# Substitutions in a nanobody against phosphoglycerate mutase

The target is phosphoglycerate mutase from Saccharomycetales.

Target sequence: MTREITDNKDSDITRVFIVRHGQTDHNVNKILQGHLDTDLNELGKQQAVTVGKYLSQLPIDYFVSSDLTRCRETIKEVLAYQNNKDNVKYTSNLRERDMGHCEGMYLKDALAQFGPAFRNLGEKEEELCARVETEWNTISKLNHKNVLVCTHGGVITRFTNFLYTNMQYELDESITPHDLKVPFNTSITVIDINKKTNTGKIQQFGNTVHLGGNFEVKDQLLR

Starting nanobody (both chains numbered sequentially): QVQLQESGGGLVQSGGSLRLSCAASRNLFNFKYMGWYRQAPGNQRELVASISRDGDTVYVDSVKGRFTISRDIAENTVYLQMNSLNPEDTAVYYCKGILLTRGLGTLYWGKGTQVTVSS

Backbone model:
Amino acid sequence: MTREITDNKDSDITRVFIVRHGQTDHNVNKILQGHLDTDLNELGKQQAVTVGKYLSQLPIDYFVSSDLTRCRETIKEVLAYQNNKDNVKYTSNLRERDMGHCEGMYLKDALAQFGPAFRNLGEKEEELCARVETEWNTISKLNHKNVLVCTHGGVITRFTNFLYTNMQYELDESITPHDLKVPFNTSITVIDINKKTNTGKIQQFGNTVHLGGNFEVKDQLLR
Amino acid sequence: QVQLQESGGGLVQSGGSLRLSCAASRNLFNFKYMGWYRQAPGNQRELVASISRDGDTVYVDSVKGRFTISRDIAENTVYLQMNSLNPEDTAVYYCKGILLTRGLGTLYWGKGTQVTVSS
């Protein structure tokens, strides 16, 4: 998706811009990260600068980030171009899924040795969604029009499916349920929360307009 | 500085046994997971066995029933008892630790110890 991204001006709506952290070497090598505190690689740092420059045109009121280094490094470049750069919260509730005994394994080895359910050696999907929902509920109660969230591919995938399936969030006509998968590094997902009706809509998913093309992750994680 | 030091590797005949040791420079309870990986020539490093802080263990299928991961908390040491060795077990064996500092995991590797199983 490469549509232009705009701010929200409606005081009854909170627009949430969800940014996946920049690339790491573990992403390139398909090594499971989870709660491992990995750094951005050189391309990831460039992606962070690029998304930061793109988002500088949006009036963002509040920032919430995973406290893992790859997210801290990504949001640092976003904050560098913002007037409200001190209005940021770091939280462990936005961390990637804990992969348990599989942290540091190649994805292919985890699948081969433990099968498709290898993620259950770590944090269960329900636990992940519950902690992310805690932060989501906090954001929905704030009096802000535009909020940025920096987090991880697994979080975006699982939580947007949770919002669609369990919370009955609408999808924009450009989005199908199959599109709610691991989005590209520094992609932007746009979600509106209607605070008056307690409803929501996923307006855009995995937008890479700032990277100059439509970029997608080729190797999607199994359900 | 965190250090993991392996010992106990060597040459052994098929059917034999070895015990690897990994001495940690930090209290074992500070590690979320400790484990053993191995790397044969031309292959990627692969998991062999892992033990959690709570004592929960996992093994890959190729070593189940032959290998046992254990620990001695007083000695800050994790062990891999390897029985019924065969030539396919020949590899460099690495100790892995995931240290928690304020809830953040950092991955550490030992330098490795060679295990060679002759027919």

All structures and effects on binding here are computed predictions, not measurements.

## Round 1: Ser52Thr, Val58Ile, Ile98His, Leu107Ile

In the binder's CDR2, Ser52 grazes target His101 and Val58 rests against it; in CDR3, Ile98 and Leu107 contact target Leu36. The variant ranks far lower than the starting design. It cannot be placed confidently, so no single substitution can be blamed.

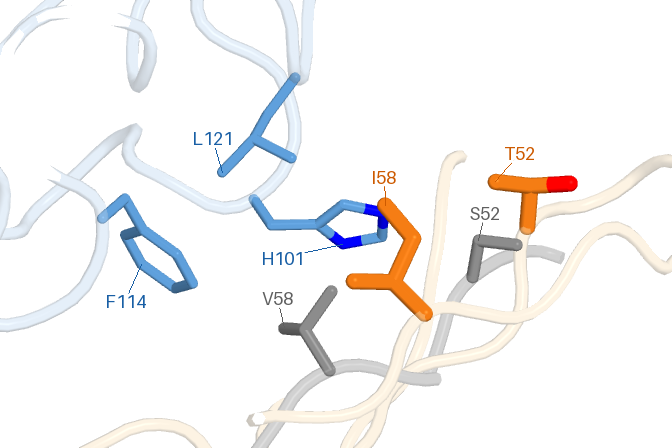
Val58Ile and Ser52Thr near target His101, Phe114 and Leu121, with old side chains gray, new ones orange and target residues blue. Throughout, dashed lines are the polar contacts of just the one model drawn; only those that persist from model to model count as bonds in the text.

## Round 2: Asp56Gly, Leu107His

Binder Asp56 hydrogen-bonds to target His101, while Leu107 lies against target Leu36. Changing both is expected to reduce affinity sharply. No reliable pose emerges, perhaps because glycine lacks the bonding side chain and histidine is a polar partner for leucine.

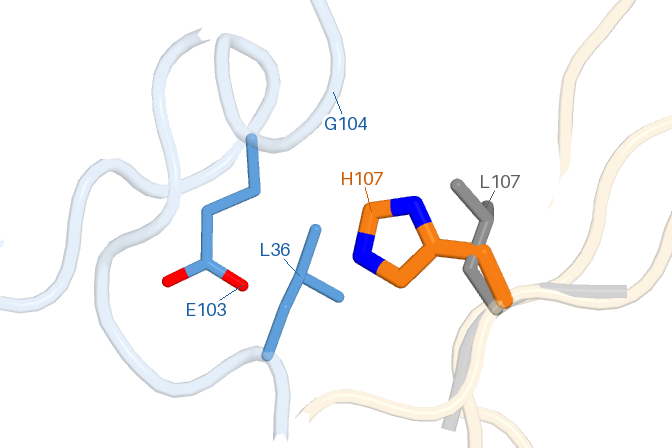
Leu107His, overlaid on the earlier pose, with target Leu36, Glu103 and Gly104.

## Round 3: Tyr59Lys, Gly103Pro

Tyr59 in CDR2 brushes target Phe114, and the backbone of Gly103 in CDR3 hydrogen-bonds to target Arg95. This pair ranks far lower, with an uncertain binding mode. Proline may restrict the loop's shape, though the lysine could also contribute.

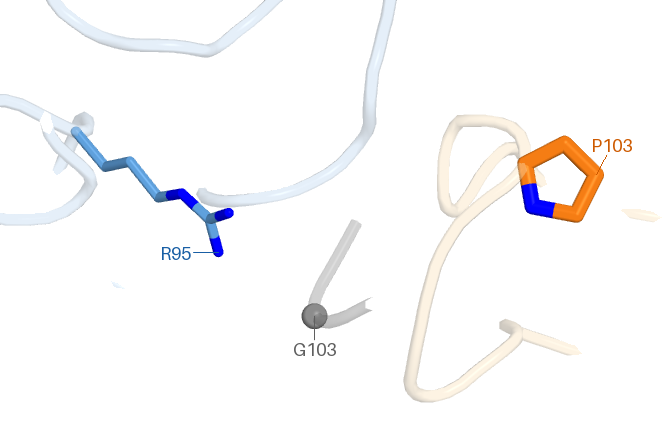
Gly103Pro, overlaid on the earlier pose, with target Arg95.

## Round 4: Phe29Ser, Leu104Lys

Phe29 in CDR1 has no stable target contact, and Leu104 in CDR3 only skims target Asp37, Asp67, Leu68 and Arg95. The substitutions are expected to enhance affinity, and this becomes the working design.

Ser29 remains uninvolved, but Lys104 packs against Asp37, Asp67 and Leu68 and hydrogen-bonds to the Asp67 backbone. Its positive charge plausibly suits the aspartates, despite nearby target Arg72. Binder Lys32 gains a salt bridge to target Glu103, which Ile98 now also contacts, while Leu107 loosens from target Leu36. Lysine is the likelier contributor, but is not tested alone.

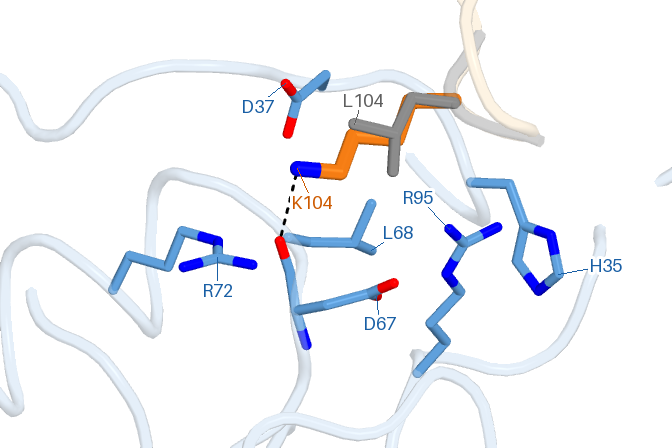
Leu104Lys among target His35, Asp37, Asp67, Leu68, Arg72 and Arg95.

## Round 5: Asp56Tyr, Ile98Arg

Binder Asp56 now only grazes target His101, while Ile98 sits against target Leu36 and Glu103. The variant ranks far below the working design and has no dependable pose. Both replacements are bulkier, and arginine brings charge to a partly nonpolar site, so either may fit poorly.

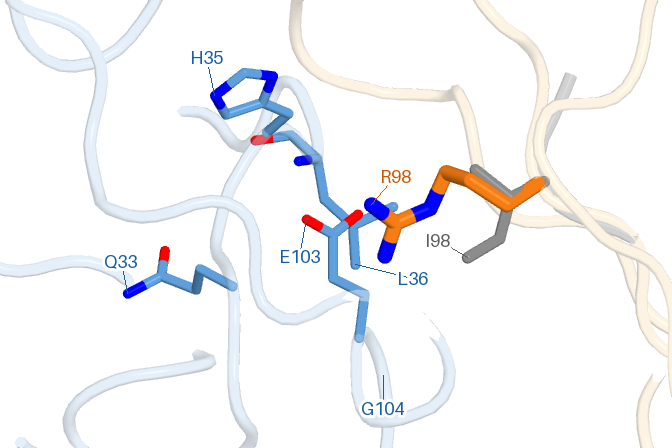
Ile98Arg, overlaid on the earlier pose, with target Gln33, His35, Leu36, Glu103 and Gly104.

## Round 6: Asn30Gly, Arg53Asn, Lys104Leu, Gly105Ser

Binder Asn30 and Arg53 make no lasting contact. Lys104 sits by the target's aspartates, and Gly105 forms backbone-to-backbone hydrogen bonds with target His35 and Asp37. The combination ranks lower.

Leu104 makes only glancing contact. Ser105 packs against His35 and Leu36 but loses the His35 backbone bond. Binder Leu107 regains target Leu36, while the Lys32 bridge to target Glu103 disappears. The lost polar interactions probably outweigh the added packing.

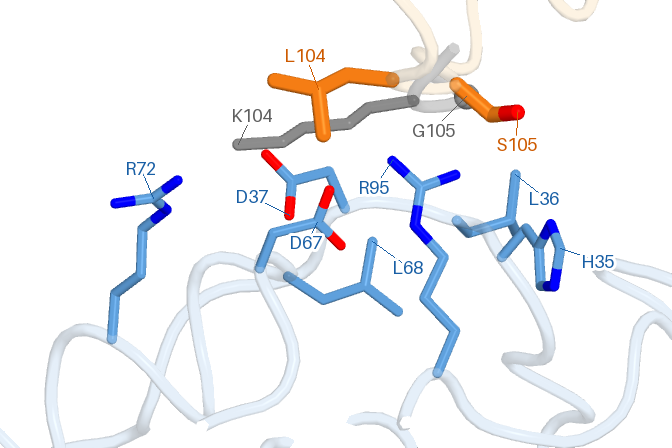
Lys104Leu and Gly105Ser with target His35, Leu36, Asp37, Asp67, Leu68, Arg72 and Arg95.

## Round 7: Ser52Asp, Leu107Phe

Binder Ser52 lightly touches target His101, and Leu107 brushes target Leu36 and Gly104. A large reduction in affinity is expected, and the pose becomes uncertain. Even these marginal sites may not accommodate a new charge or an aromatic ring.

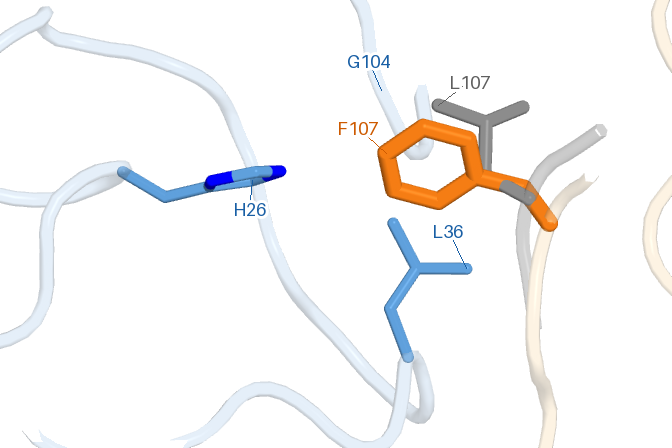
Leu107Phe with target His26, Leu36 and Gly104.

## Round 8: Ile51Phe, Asp56Pro, Gly103Pro, Leu107Ile

Binder Ile51 and Asp56 skim target His101, the Gly103 backbone bonds to target Arg95, and Leu107 grazes target Leu36 and Gly104. The design ranks much lower and finds no convincing placement. The prolines could distort CDR2 and CDR3, although the causes cannot be separated.

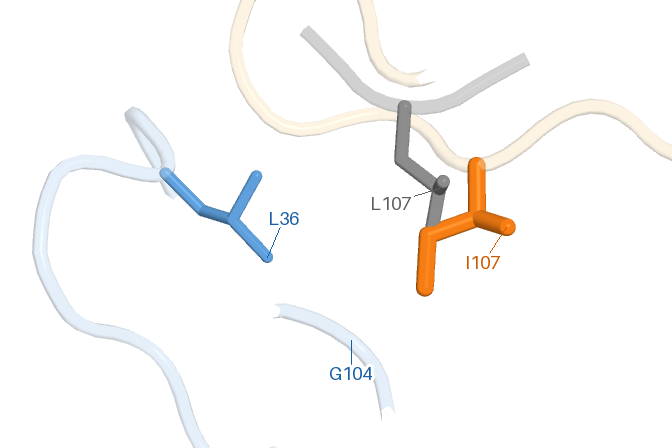
Leu107Ile with target Leu36 and Gly104.

## Round 9: Leu99Phe, Leu100Ser, Lys104Leu, Gly105Ser

Leu99 and Leu100 in CDR3 have no steady partners, whereas Lys104 and Gly105 bond to the target backbone at Asp67, His35 and Asp37. These substitutions are expected to reduce affinity.

The Asp67 and His35 bonds vanish again, as do the contacts of binder Lys32 and Ile98 with target Glu103, though Ser105 and Leu107 pack against target Leu36. The resemblance to round 6 implicates Lys104Leu and Gly105Ser as a pair.

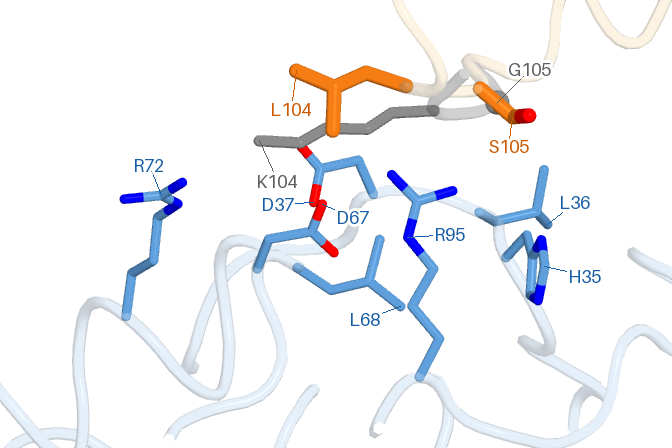
Lys104Leu and Gly105Ser beside target His35, Leu36, Asp37, Asp67, Leu68, Arg72 and Arg95.

## Round 10: Tyr33Thr, Arg53Asn

Tyr33 in CDR1 rests on target Gly100 and His101, while Arg53 in CDR2 has no consistent contact. The pair ranks higher and is carried forward.

Thr33 retains only His101, and Asn53 stays unengaged. Binder Val58 now reaches target Phe114, and Leu107 settles back against target Leu36. The smaller residue at 33 may let the surfaces fit more closely, though Asn53 could share the credit.

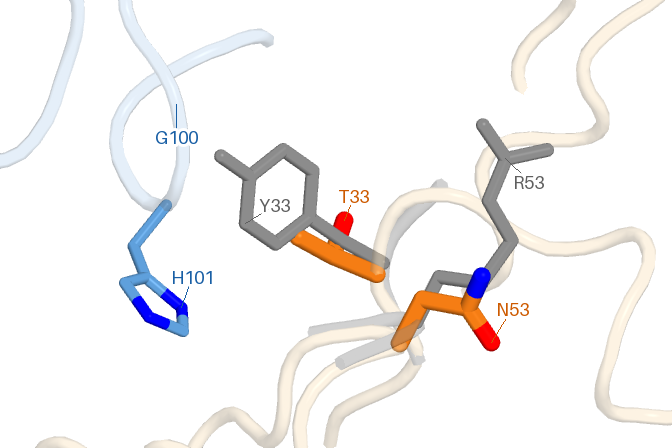
Tyr33Thr and Arg53Asn with target Gly100 and His101.

## Round 11: Phe31Tyr, Thr33Tyr, Asn53Arg, Lys104Arg

Binder Phe31 and Asn53 lack steady contacts, Thr33 meets target His101, and Lys104 lies against target Asp37, Asp67 and Leu68. Affinity is expected to fall.

Tyr33 recovers target Gly100. Arg104 keeps the Asp67 backbone bond but packs against Asp37 and Arg72, close to the positive charges of both Arg72 and Arg95 on the target. Repulsion may contribute, but so may undoing round 10.

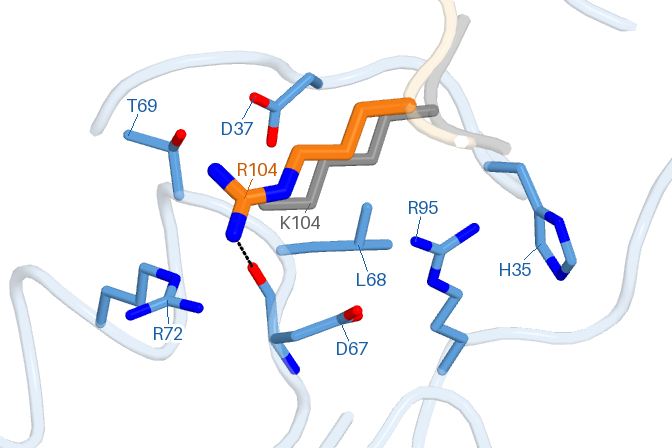
Lys104Arg with target His35, Asp37, Asp67, Leu68, Thr69, Arg72 and Arg95.

## Round 12: Asn30Gly, Leu99Tyr, Leu100Thr, Thr101Asn

None of these binder residues, Asn30 in CDR1 and the others in CDR3, holds a stable target contact. The variant ranks higher and becomes the working design.

The replacements make no steady contact either, but the backbone of neighboring Arg102 gains a hydrogen bond to target Arg95. A shift in loop shape is possible; the new side chains offer no direct explanation.

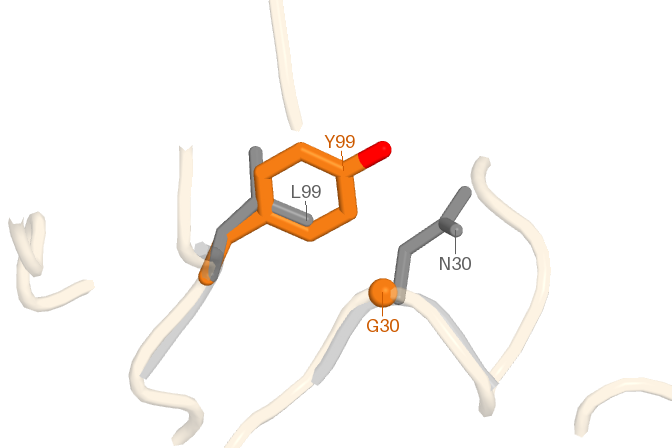
Asn30Gly and Leu99Tyr, with no target residue close enough to draw.

## Round 13: Tyr59Gly, Gly103Ser

Binder Tyr59 grazes target Phe114, and Gly103 now only brushes target His35 and Arg95. The result ranks lower. Ser103 gains a backbone bond to Arg95, but framework Gln44 loses its hydrogen bond to target Lys108. That distant loss hints at a subtle repositioning of the binder.

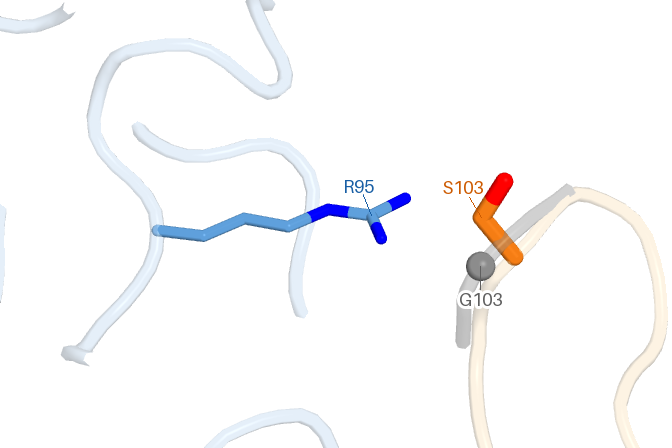
Gly103Ser with target Arg95.

## Round 14: Asp56His, Arg102His, Lys104Ile, Leu107Thr

Binder Asp56 hydrogen-bonds to target His101, the Arg102 backbone to target Arg95, and Lys104 to the target's Asp67 backbone; Leu107 contacts target Leu36. Together, the substitutions are expected to reduce affinity greatly.

Both histidines preserve their predecessors' bonds. Ile104 packs against target Asp37, Leu68 and Arg95 but loses the Asp67 bond, and Thr107 scarcely reaches Leu36. A nonpolar residue at the acidic site and a polar one at the leucine probably both cost something.

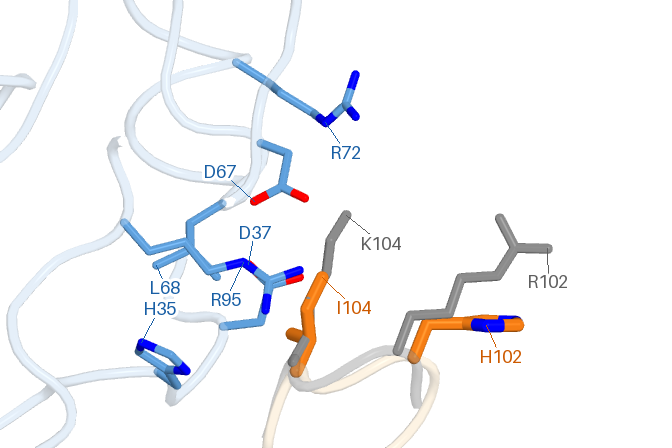
Lys104Ile and Arg102His with target His35, Asp37, Asp67, Leu68, Arg72 and Arg95.

## Round 15: Ile98Thr, Gly105Glu

Binder Ile98 contacts target Leu36 and Glu103, and Gly105 pairs with the backbone of target His35 and Asp37. This variant ranks lower.

Thr98 only grazes Leu36. Glu105 packs against His35 and Leu36 and bonds to the Leu36 backbone, but loses the His35 bond and approaches the like charge of Glu103. Binder Gln44, Arg102 and Lys104 also lose hydrogen bonds. Weaker packing and repulsion may together unsettle the interface.

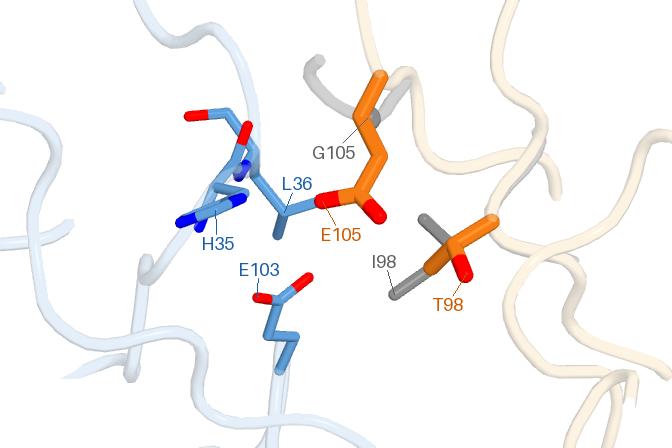
Gly105Glu and Ile98Thr with target His35, Leu36 and Glu103.

## Round 16: Thr33Asp, Ser52Thr

Binder Thr33 rests against target His101, which Ser52 touches lightly. Expected affinity drops steeply. Thr52 now packs against His101, while Asp33 only skims it and target Gly100. A poorly paired charge at 33 or crowding at 52 could be responsible.

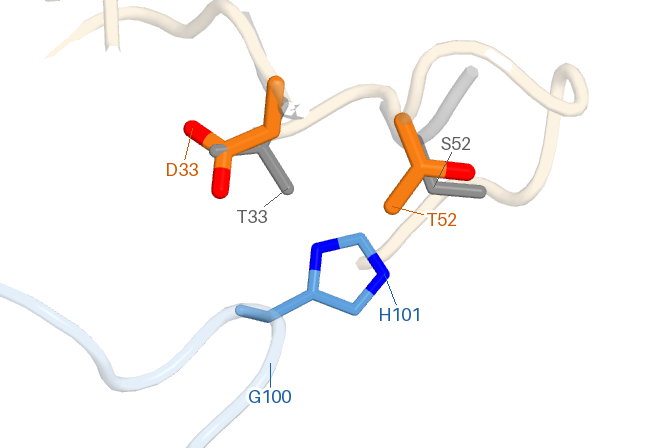
Thr33Asp and Ser52Thr with target Gly100 and His101.

## What the predictions favor

The round 12 design is the best overall, ranking far higher than the start, with a confidently predicted interface. It carries Phe29Ser, Asn30Gly, Tyr33Thr, Arg53Asn, Leu99Tyr, Leu100Thr, Thr101Asn and Leu104Lys.

Final nanobody: QVQLQESGGGLVQSGGSLRLSCAASRNLSGFKTMGWYRQAPGNQRELVASISNDGDTVYVDSVKGRFTISRDIAENTVYLQMNSLNPEDTAVYYCKGIYTNRGKGTLYWGKGTQVTVSS

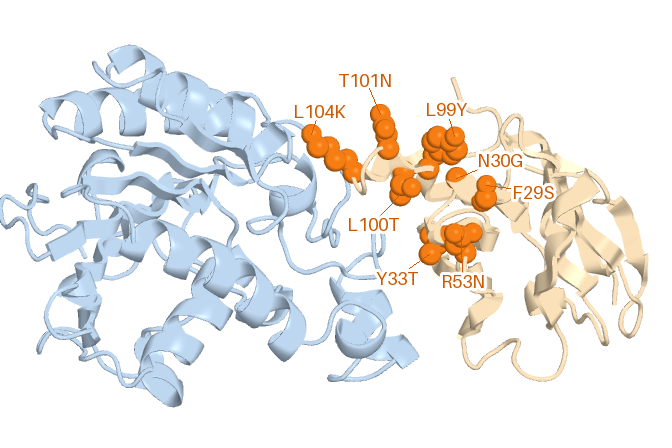
The final complex, with the target pale blue, the binder pale orange and side chains that differ from the start as orange spheres.

In CDR3, the predictions favor lysine at 104, beside target Asp37 and Asp67, and glycine at 105, pairing with the target backbone. Aliphatic Ile98 and Leu107 cover target Leu36, while the Arg102 backbone bonds to target Arg95.

Around target His101, they favor compact binder residues: Thr33 and Val58 for packing, Ser50 and Asp56 for hydrogen bonds. Other modelled contacts are never varied. Binder Lys32 bridges target Asp98 and Glu103, Lys96 bonds to the Glu103 backbone, and framework Gln44, Leu47 and Val60 engage the target's Met105–Phe114 stretch.

Since substitutions always come in groups, the cautions are tentative. The predictions disfavor replacing binder Ser52, Asp56, Ile98 or Leu107, placing proline at 56 or 103, adding negative charge at 33 or 105, and exchanging Lys104 for arginine or a purely nonpolar side chain.